User: The target is the flagellar basal body rod protein FlgB from Alphaproteobacteria: MAILNLDVLNVYSAMARHAAESQKVSATNIAHANDPDYKAQHVEAFQDFLARAASSGAVDTGDPAFKTFETDFANSPNGNSVNLELEMFRATDAQGQHEMALSVYTKSLDLLRTAIGRKG

The starting minibinder has 75 residues: SLEKDIQEAIEKIRKEIEEAKKIKDPILRRKAAIDAFAFSAILQKEIANKNGLSKQETLKVVYILFKAFMDFHNN

Computed backbone of the complex, before any changes:
Amino acid sequence: MAILNLDVLNVYSAMARHAAESQKVSATNIAHANDPDYKAQHVEAFQDFLARAASSGAVDTGDPAFKTFETDFANSPNGNSVNLELEMFRATDAQGQHEMALSVYTKSLDLLRTAIGRKG
Amino acid sequence: SLEKDIQEAIEKIRKEIEEAKKIKDPILRRKAAIDAFAFSAILQKEIANKNGLSKQETLKVVYILFKAFMDFHNN
Repeated sequence: MAILNLDVLNVYSAMARHAAESQKVSATNIAHANDPDYKAQHVEAFQDFLARAASSGAVDTGDPAFKTFETDFANSPNGNSVNLELEMFRATDAQGQHEMALSVYTKSLDLLRTAIGRKG
Repeated sequence: SLEKDIQEAIEKIRKEIEEAKKIKDPILRRKAAIDAFAFSAILQKEIANKNGLSKQETLKVVYILFKAFMDFHNN
């Protein structure tokens, strides 16, 4: 199988891993929604990760590392920056993106196998 | 040319997403969107192979088509 084919599959695999990381981060934020001085974190948008990979050869899409940032939306007197409603929406959205990414990866792999193998 | 191949792929992706959006059943609509996204992956591979793209050039094509897909999907 050509290396170029693996690079495309690695991108979609990275998308699934990004969604999984986003779910984990949102779940962690939710778990700490009442902790004093806790700062909610967010994962960079997958589009931003992909733009870095497209502009630099140093980014490994096969073993991606996603940047995380602290959220500066602290309006609570106790210093906590978690917005619970937003984090619940983000967790649900990330789960949907994870399911989509896995489905796209699986279908892409099946289509590549059909193009290489004879099934008919 | 590479640029022409990219533009043709963008138009094919747009048409696939527009057809998926016409589906009223939300389960079938989601499946059609997934199929359109997977089709985009095949277009990326075809462009890279046809034009003999390096790894870095291929990632640029992947980014361009991914951004086009997301723009069409969200609008």

Where does it sit?

Model: Its second and third helices cover a mostly helical site, including target Val11, Tyr12, Met15, Leu50, Met100 and Val104. All structures and binding outcomes here are predicted rather than measured. Each mutant is compared with the template, the best design so far.

User: Does the K55M mutant bind less well than the starting template?

Model: Yes, it is predicted to bind less well. Binder Lys55, on helix 3, rests against target Asp7. Methionine removes the positive charge there, but the mutant has no reliable pose to confirm a cause.

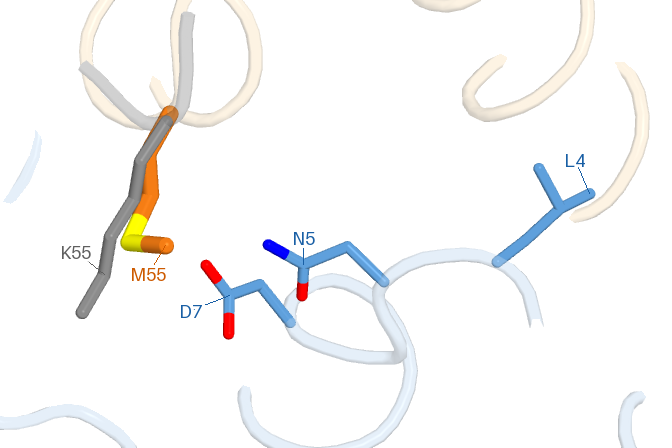
K55M near target Leu4, Asn5 and Asp7, with the old side chain gray, the new one orange and target residues blue. Each close-up shows one of several predicted models, with close polar atoms joined by dashes; the text counts only contacts that most of the models share.

User: True or false: Y63M would favor binding.

Model: False; it is expected to disfavor binding. Binder Tyr63, on helix 3, covers target Leu50, Ala51 and Ala54. Methionine leaves the placement uncertain, so this patch may prefer a broad ring.

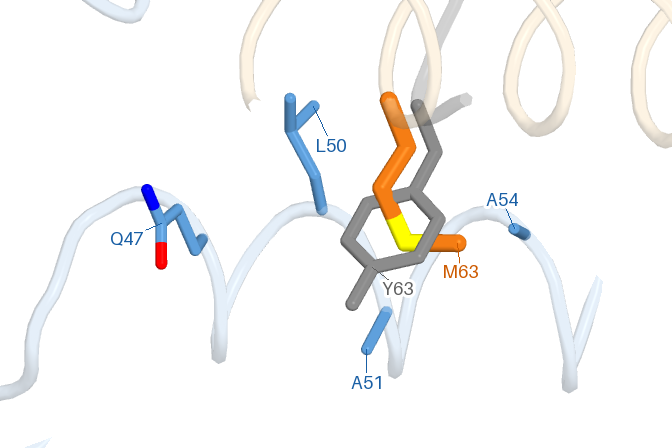
Y63M beside target Leu50, Ala51 and Ala54.

User: Characterise the effect of F37V.

Model: Unfavorable: predicted binding suffers. Binder Phe37, on helix 2, spans target Tyr12, Met15, Met100 and Val104. Valine is probably too short to bridge them, and no dependable pose emerges.

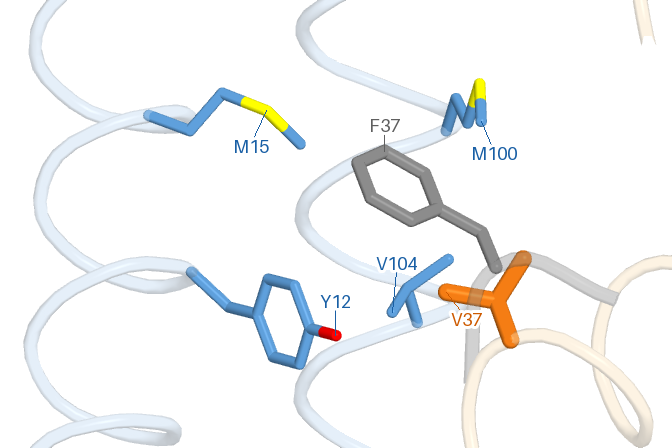
F37V among target Tyr12, Met15, Met100 and Val104.

User: What's the likely effect of A38L+K55N?

Model: A predicted loss in binding. In the template, binder Ala38 meets target Lys107 and binder Lys55 meets target Asp7. The mutant cannot be placed confidently, and neither swap can be blamed alone.

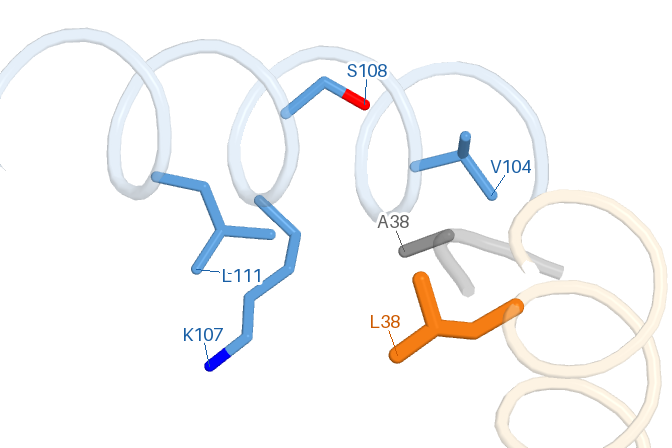
A38L near target Val104, Lys107, Ser108 and Leu111.

User: Does N49T+V62I compromise binding?

Model: No, it's a large predicted improvement, and becomes the template. Binder Val62 touches target Val11, while isoleucine also reaches Asp7 and Val8. Binder position 49 has no stable contact either way, and binder Ala41 and Gln44 pick up target Val8. Fuller hydrophobic packing may help, though the swaps are not separated.

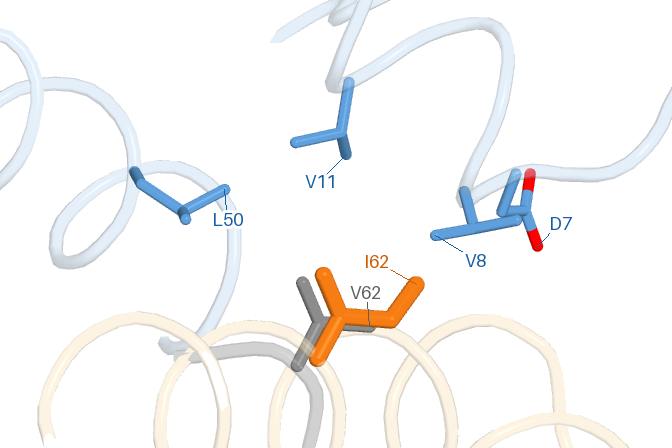
V62I beside target Asp7, Val8, Val11 and Leu50.

User: Does I34N+N51K bind less well than the template?

Model: No, it is modelled to bind better, and both swaps carry forward. Binder Ile34 lies against target Ser103 and Val104, whereas asparagine makes a backbone hydrogen bond with Ser103. Binder position 51 has no lasting contact before or after. The pose shifts and binder Arg30 gains a salt bridge to target Glu99, so the benefit may be distributed.

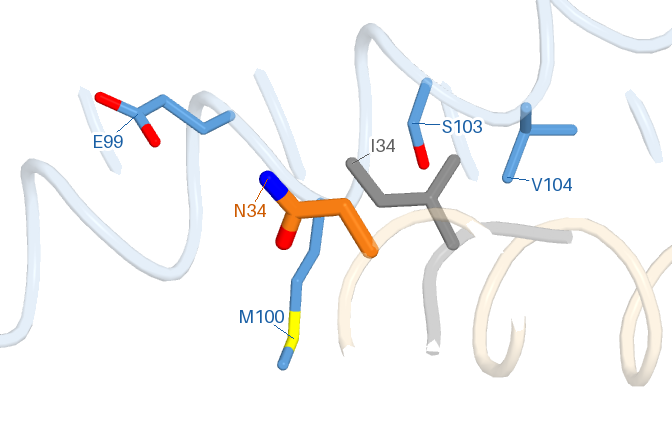
I34N near target Glu99, Met100, Ser103 and Val104.

User: True or false: R30K+T49K would favor binding.

Model: False; predicted binding is about the same, so the template stays. Binder Lys30 preserves the positive charge and the bridge to target Glu99. Binder position 49 loses a contact with target Ala2, apparently at little cost.

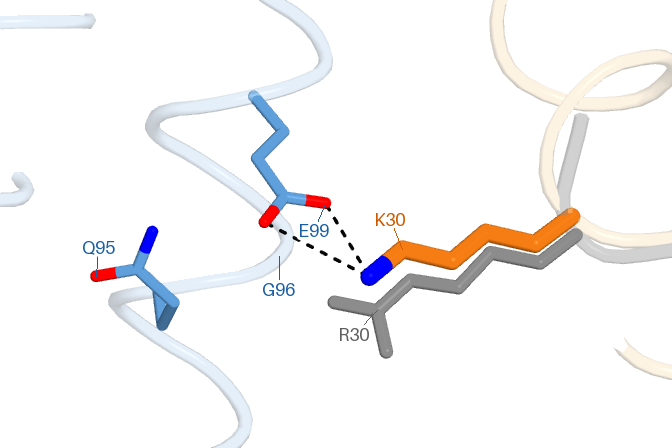
R30K near target Gln95, Gly96 and Glu99.

User: Characterise the effect of Y63W+F66Y.

Model: Neutral: computed binding is essentially unaltered. On helix 3, binder Trp63 trades target Ala54 for Gln47. Binder Tyr66 keeps target Met15, Phe46 and Gln47 but loses Tyr12 and Leu50. The pose adjusts, perhaps accommodating both because they remain aromatic.

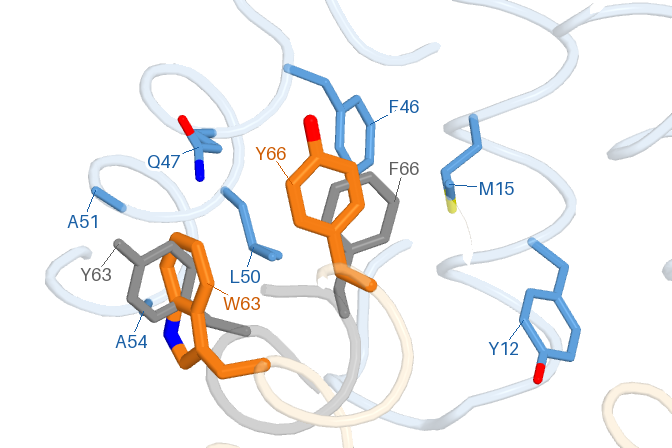
Y63W+F66Y with target Met15, Phe46, Gln47, Leu50 and Ala51.

User: What's the likely effect of I62Y?

Model: A large predicted loss. Binder Ile62 nestles among target Val8, Val11 and Leu50. Tyrosine yields no trustworthy pose, probably because its ring and hydroxyl fit poorly in this nonpolar space.

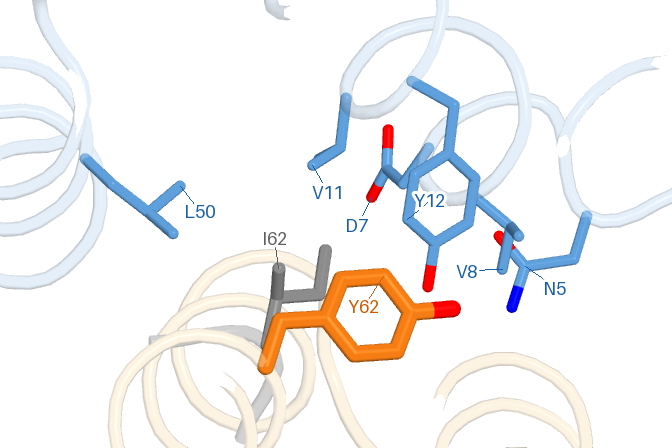
I62Y among target Val8, Val11, Tyr12 and Leu50.

User: Does K45S compromise binding?

Model: No, it's a predicted improvement, and the new template. Binder Lys45, on helix 2, lies along the target's N-terminal segment and hydrogen-bonds to target Ser108 and the Ile3 backbone. Serine instead touches target Leu4 and bonds to the Asn5 backbone. A short polar group may suit this loop better than a long charged one.

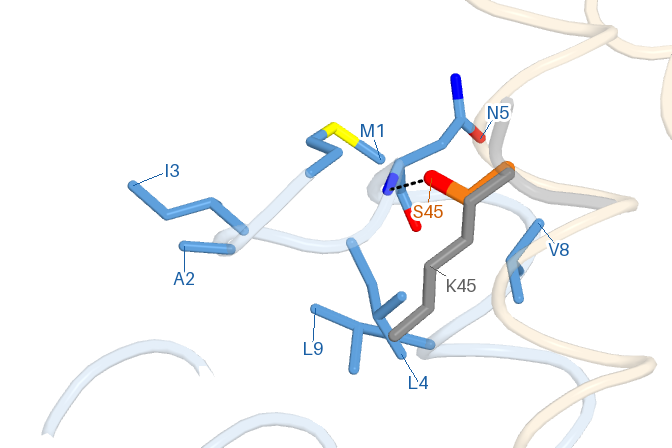
K45S beside target Ile3, Leu4 and Asn5.

User: Does T58I+K60R bind less well than the template?

Model: Yes, far less well in the prediction. Binder Thr58 and Lys60 lean on target Asp7 and Ala54 respectively, while their replacements only graze target Asn5 and Ala54. The binder shifts, its Phe37 loses target Met15 and Met100, and its Lys31 nears target Lys107, possibly causing repulsion.

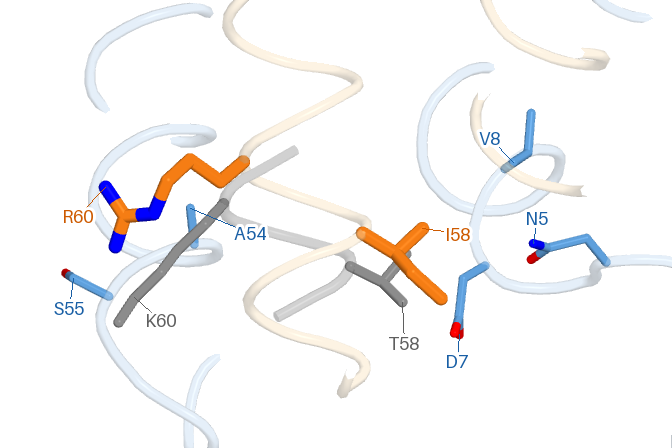
T58I+K60R near target Asn5, Asp7 and Ala54.

User: True or false: F37Q would favor binding.

Model: False; it is expected to disfavor binding strongly. Binder Gln37 still reaches target Tyr12, Met100 and Val104 but loses Met15, and binder Asn34 loses its hydrogen bond. A polar amide seems a poor substitute for a ring in this hydrophobic pocket.

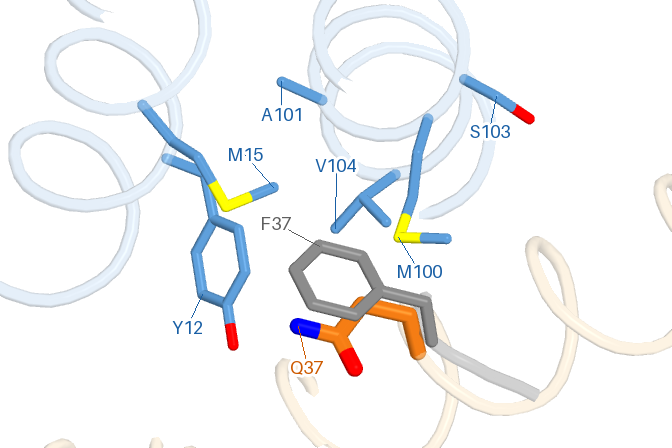
F37Q among target Tyr12, Met15, Met100 and Val104.

User: Characterise the effect of R30M.

Model: Neutral: modelled binding hardly moves. Methionine gives up the salt bridge to target Glu99 and finds no regular partner, suggesting that the bridge is dispensable.

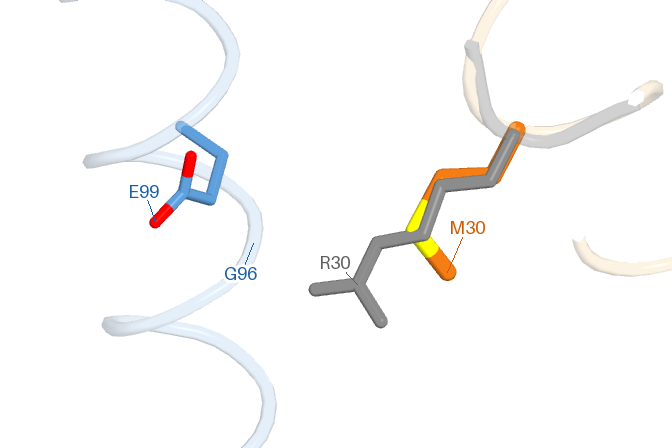
R30M near target Gly96 and Glu99.

User: What's the likely effect of A48V+I62V?

Model: No real change is predicted. Binder Val48 settles against target Asn5, which alanine only brushes. Binder Val62 keeps target Val11 and Leu50 but loses Val8. The swaps may offset each other, or isoleucine may matter less than the earlier gain suggests.

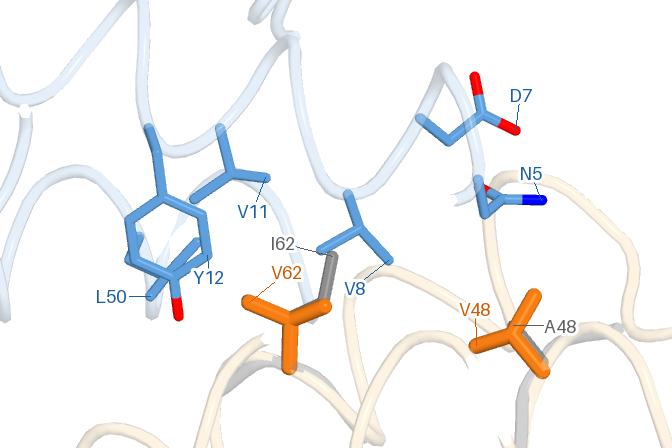
A48V+I62V with target Asn5, Val8, Val11 and Leu50.

User: Does A41I+Q44L compromise binding?

Model: Yes, predicted binding falls sharply. On helix 2, binder Ile41 keeps target Tyr12 but trades Val104 for Val8. Binder Leu44 also meets target Val8, and cannot make glutamine's hydrogen bond to Tyr12. Crowding, the missing bond or both could be responsible.

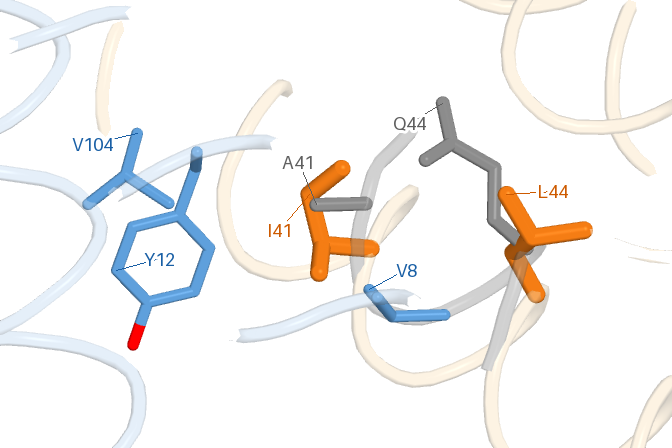
A41I+Q44L beside target Val8, Tyr12 and Val104.

User: Does I42L+K55A bind less well than the template?

Model: No, it is predicted to bind about as well. Binder Leu42 keeps target Leu111 and adds Met1, Leu4 and Lys107, while binder Ala55 scarcely reaches target Asp7. Lysine therefore seems replaceable here, although the leucine may be compensating.

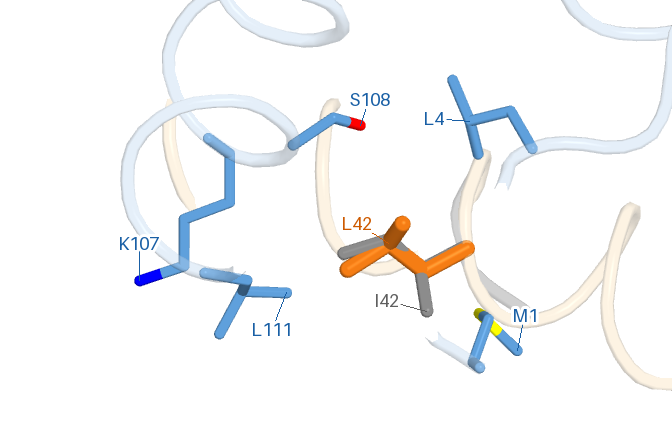
I42L among target Met1, Leu4, Lys107 and Leu111.

User: True or false: E46R would favor binding.

Model: False; computed binding is essentially unaffected. Binder position 46, on helix 2, has no persistent target contact with either residue, which probably explains why reversing its charge matters little.

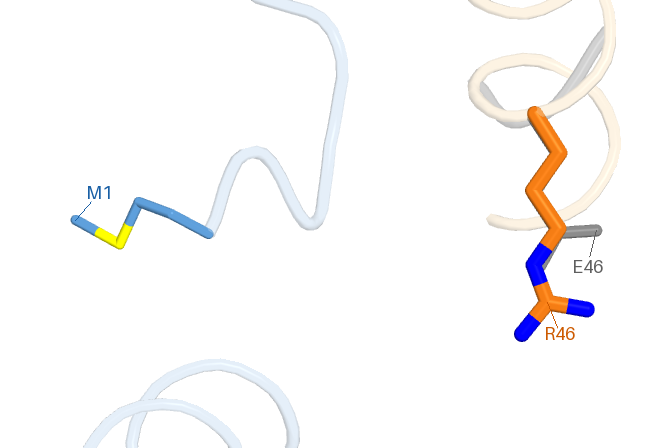
E46R with target Met1.

User: Characterise the effect of K55R+K67L.

Model: Neutral: predicted binding holds level. Binder Arg55 stays against target Asp7 and adds a hydrogen bond to the target's Val59 backbone. Binder Leu67 touches target Gln47 as lysine does. The extra bond brings no evident net gain.

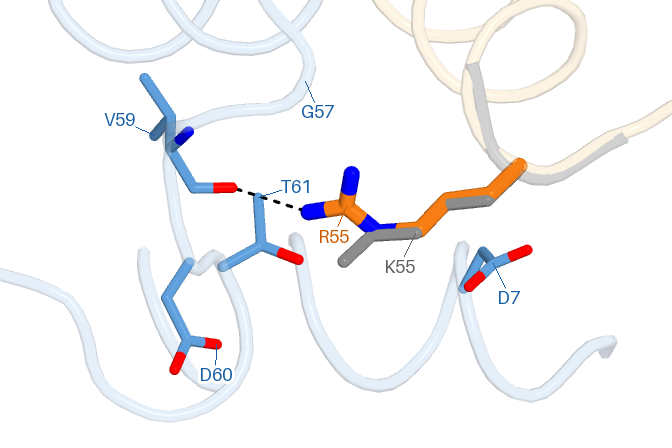
K55R near target Asp7 and Val59.

User: Which design is best overall?

Model: The template carrying I34N+K45S+N49T+N51K+V62I, which has a confidently modelled interface and is predicted to bind far better than the start: SLEKDIQEAIEKIRKEIEEAKKIKDPILRRKAANDAFAFSAILQSEIATKKGLSKQETLKVIYILFKAFMDFHNN

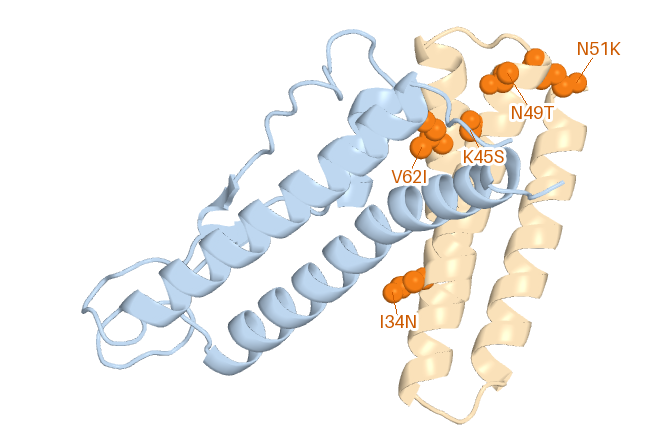
The final complex, with the target pale blue, the binder pale orange and side chains that differ from the start as orange spheres.

User: What does this target want from a binder?

Model: The predictions favor a hydrophobic core spread over two helices. Binder Phe37 supplies a ring between target Tyr12, Met15, Met100 and Val104. Binder position 62 suits a branched aliphatic residue such as isoleucine, and positions 63 and 66 suit aromatics facing the target helix around Gln47 and Leu50.

Around that core, they favor a short polar residue at binder position 45. Paired swaps also support binder Asn34 near target Ser103, small Ala41 and hydrogen-bonding Gln44 against target Tyr12, and keeping binder Thr58 and Lys60. Charge at binder positions 30 and 46 appears to matter little.

On the binder, the predictions argue against a small or polar residue at 37, a bulky ring at 62, methionine at 55 or 63, and large hydrophobic residues at 41 and 44 together.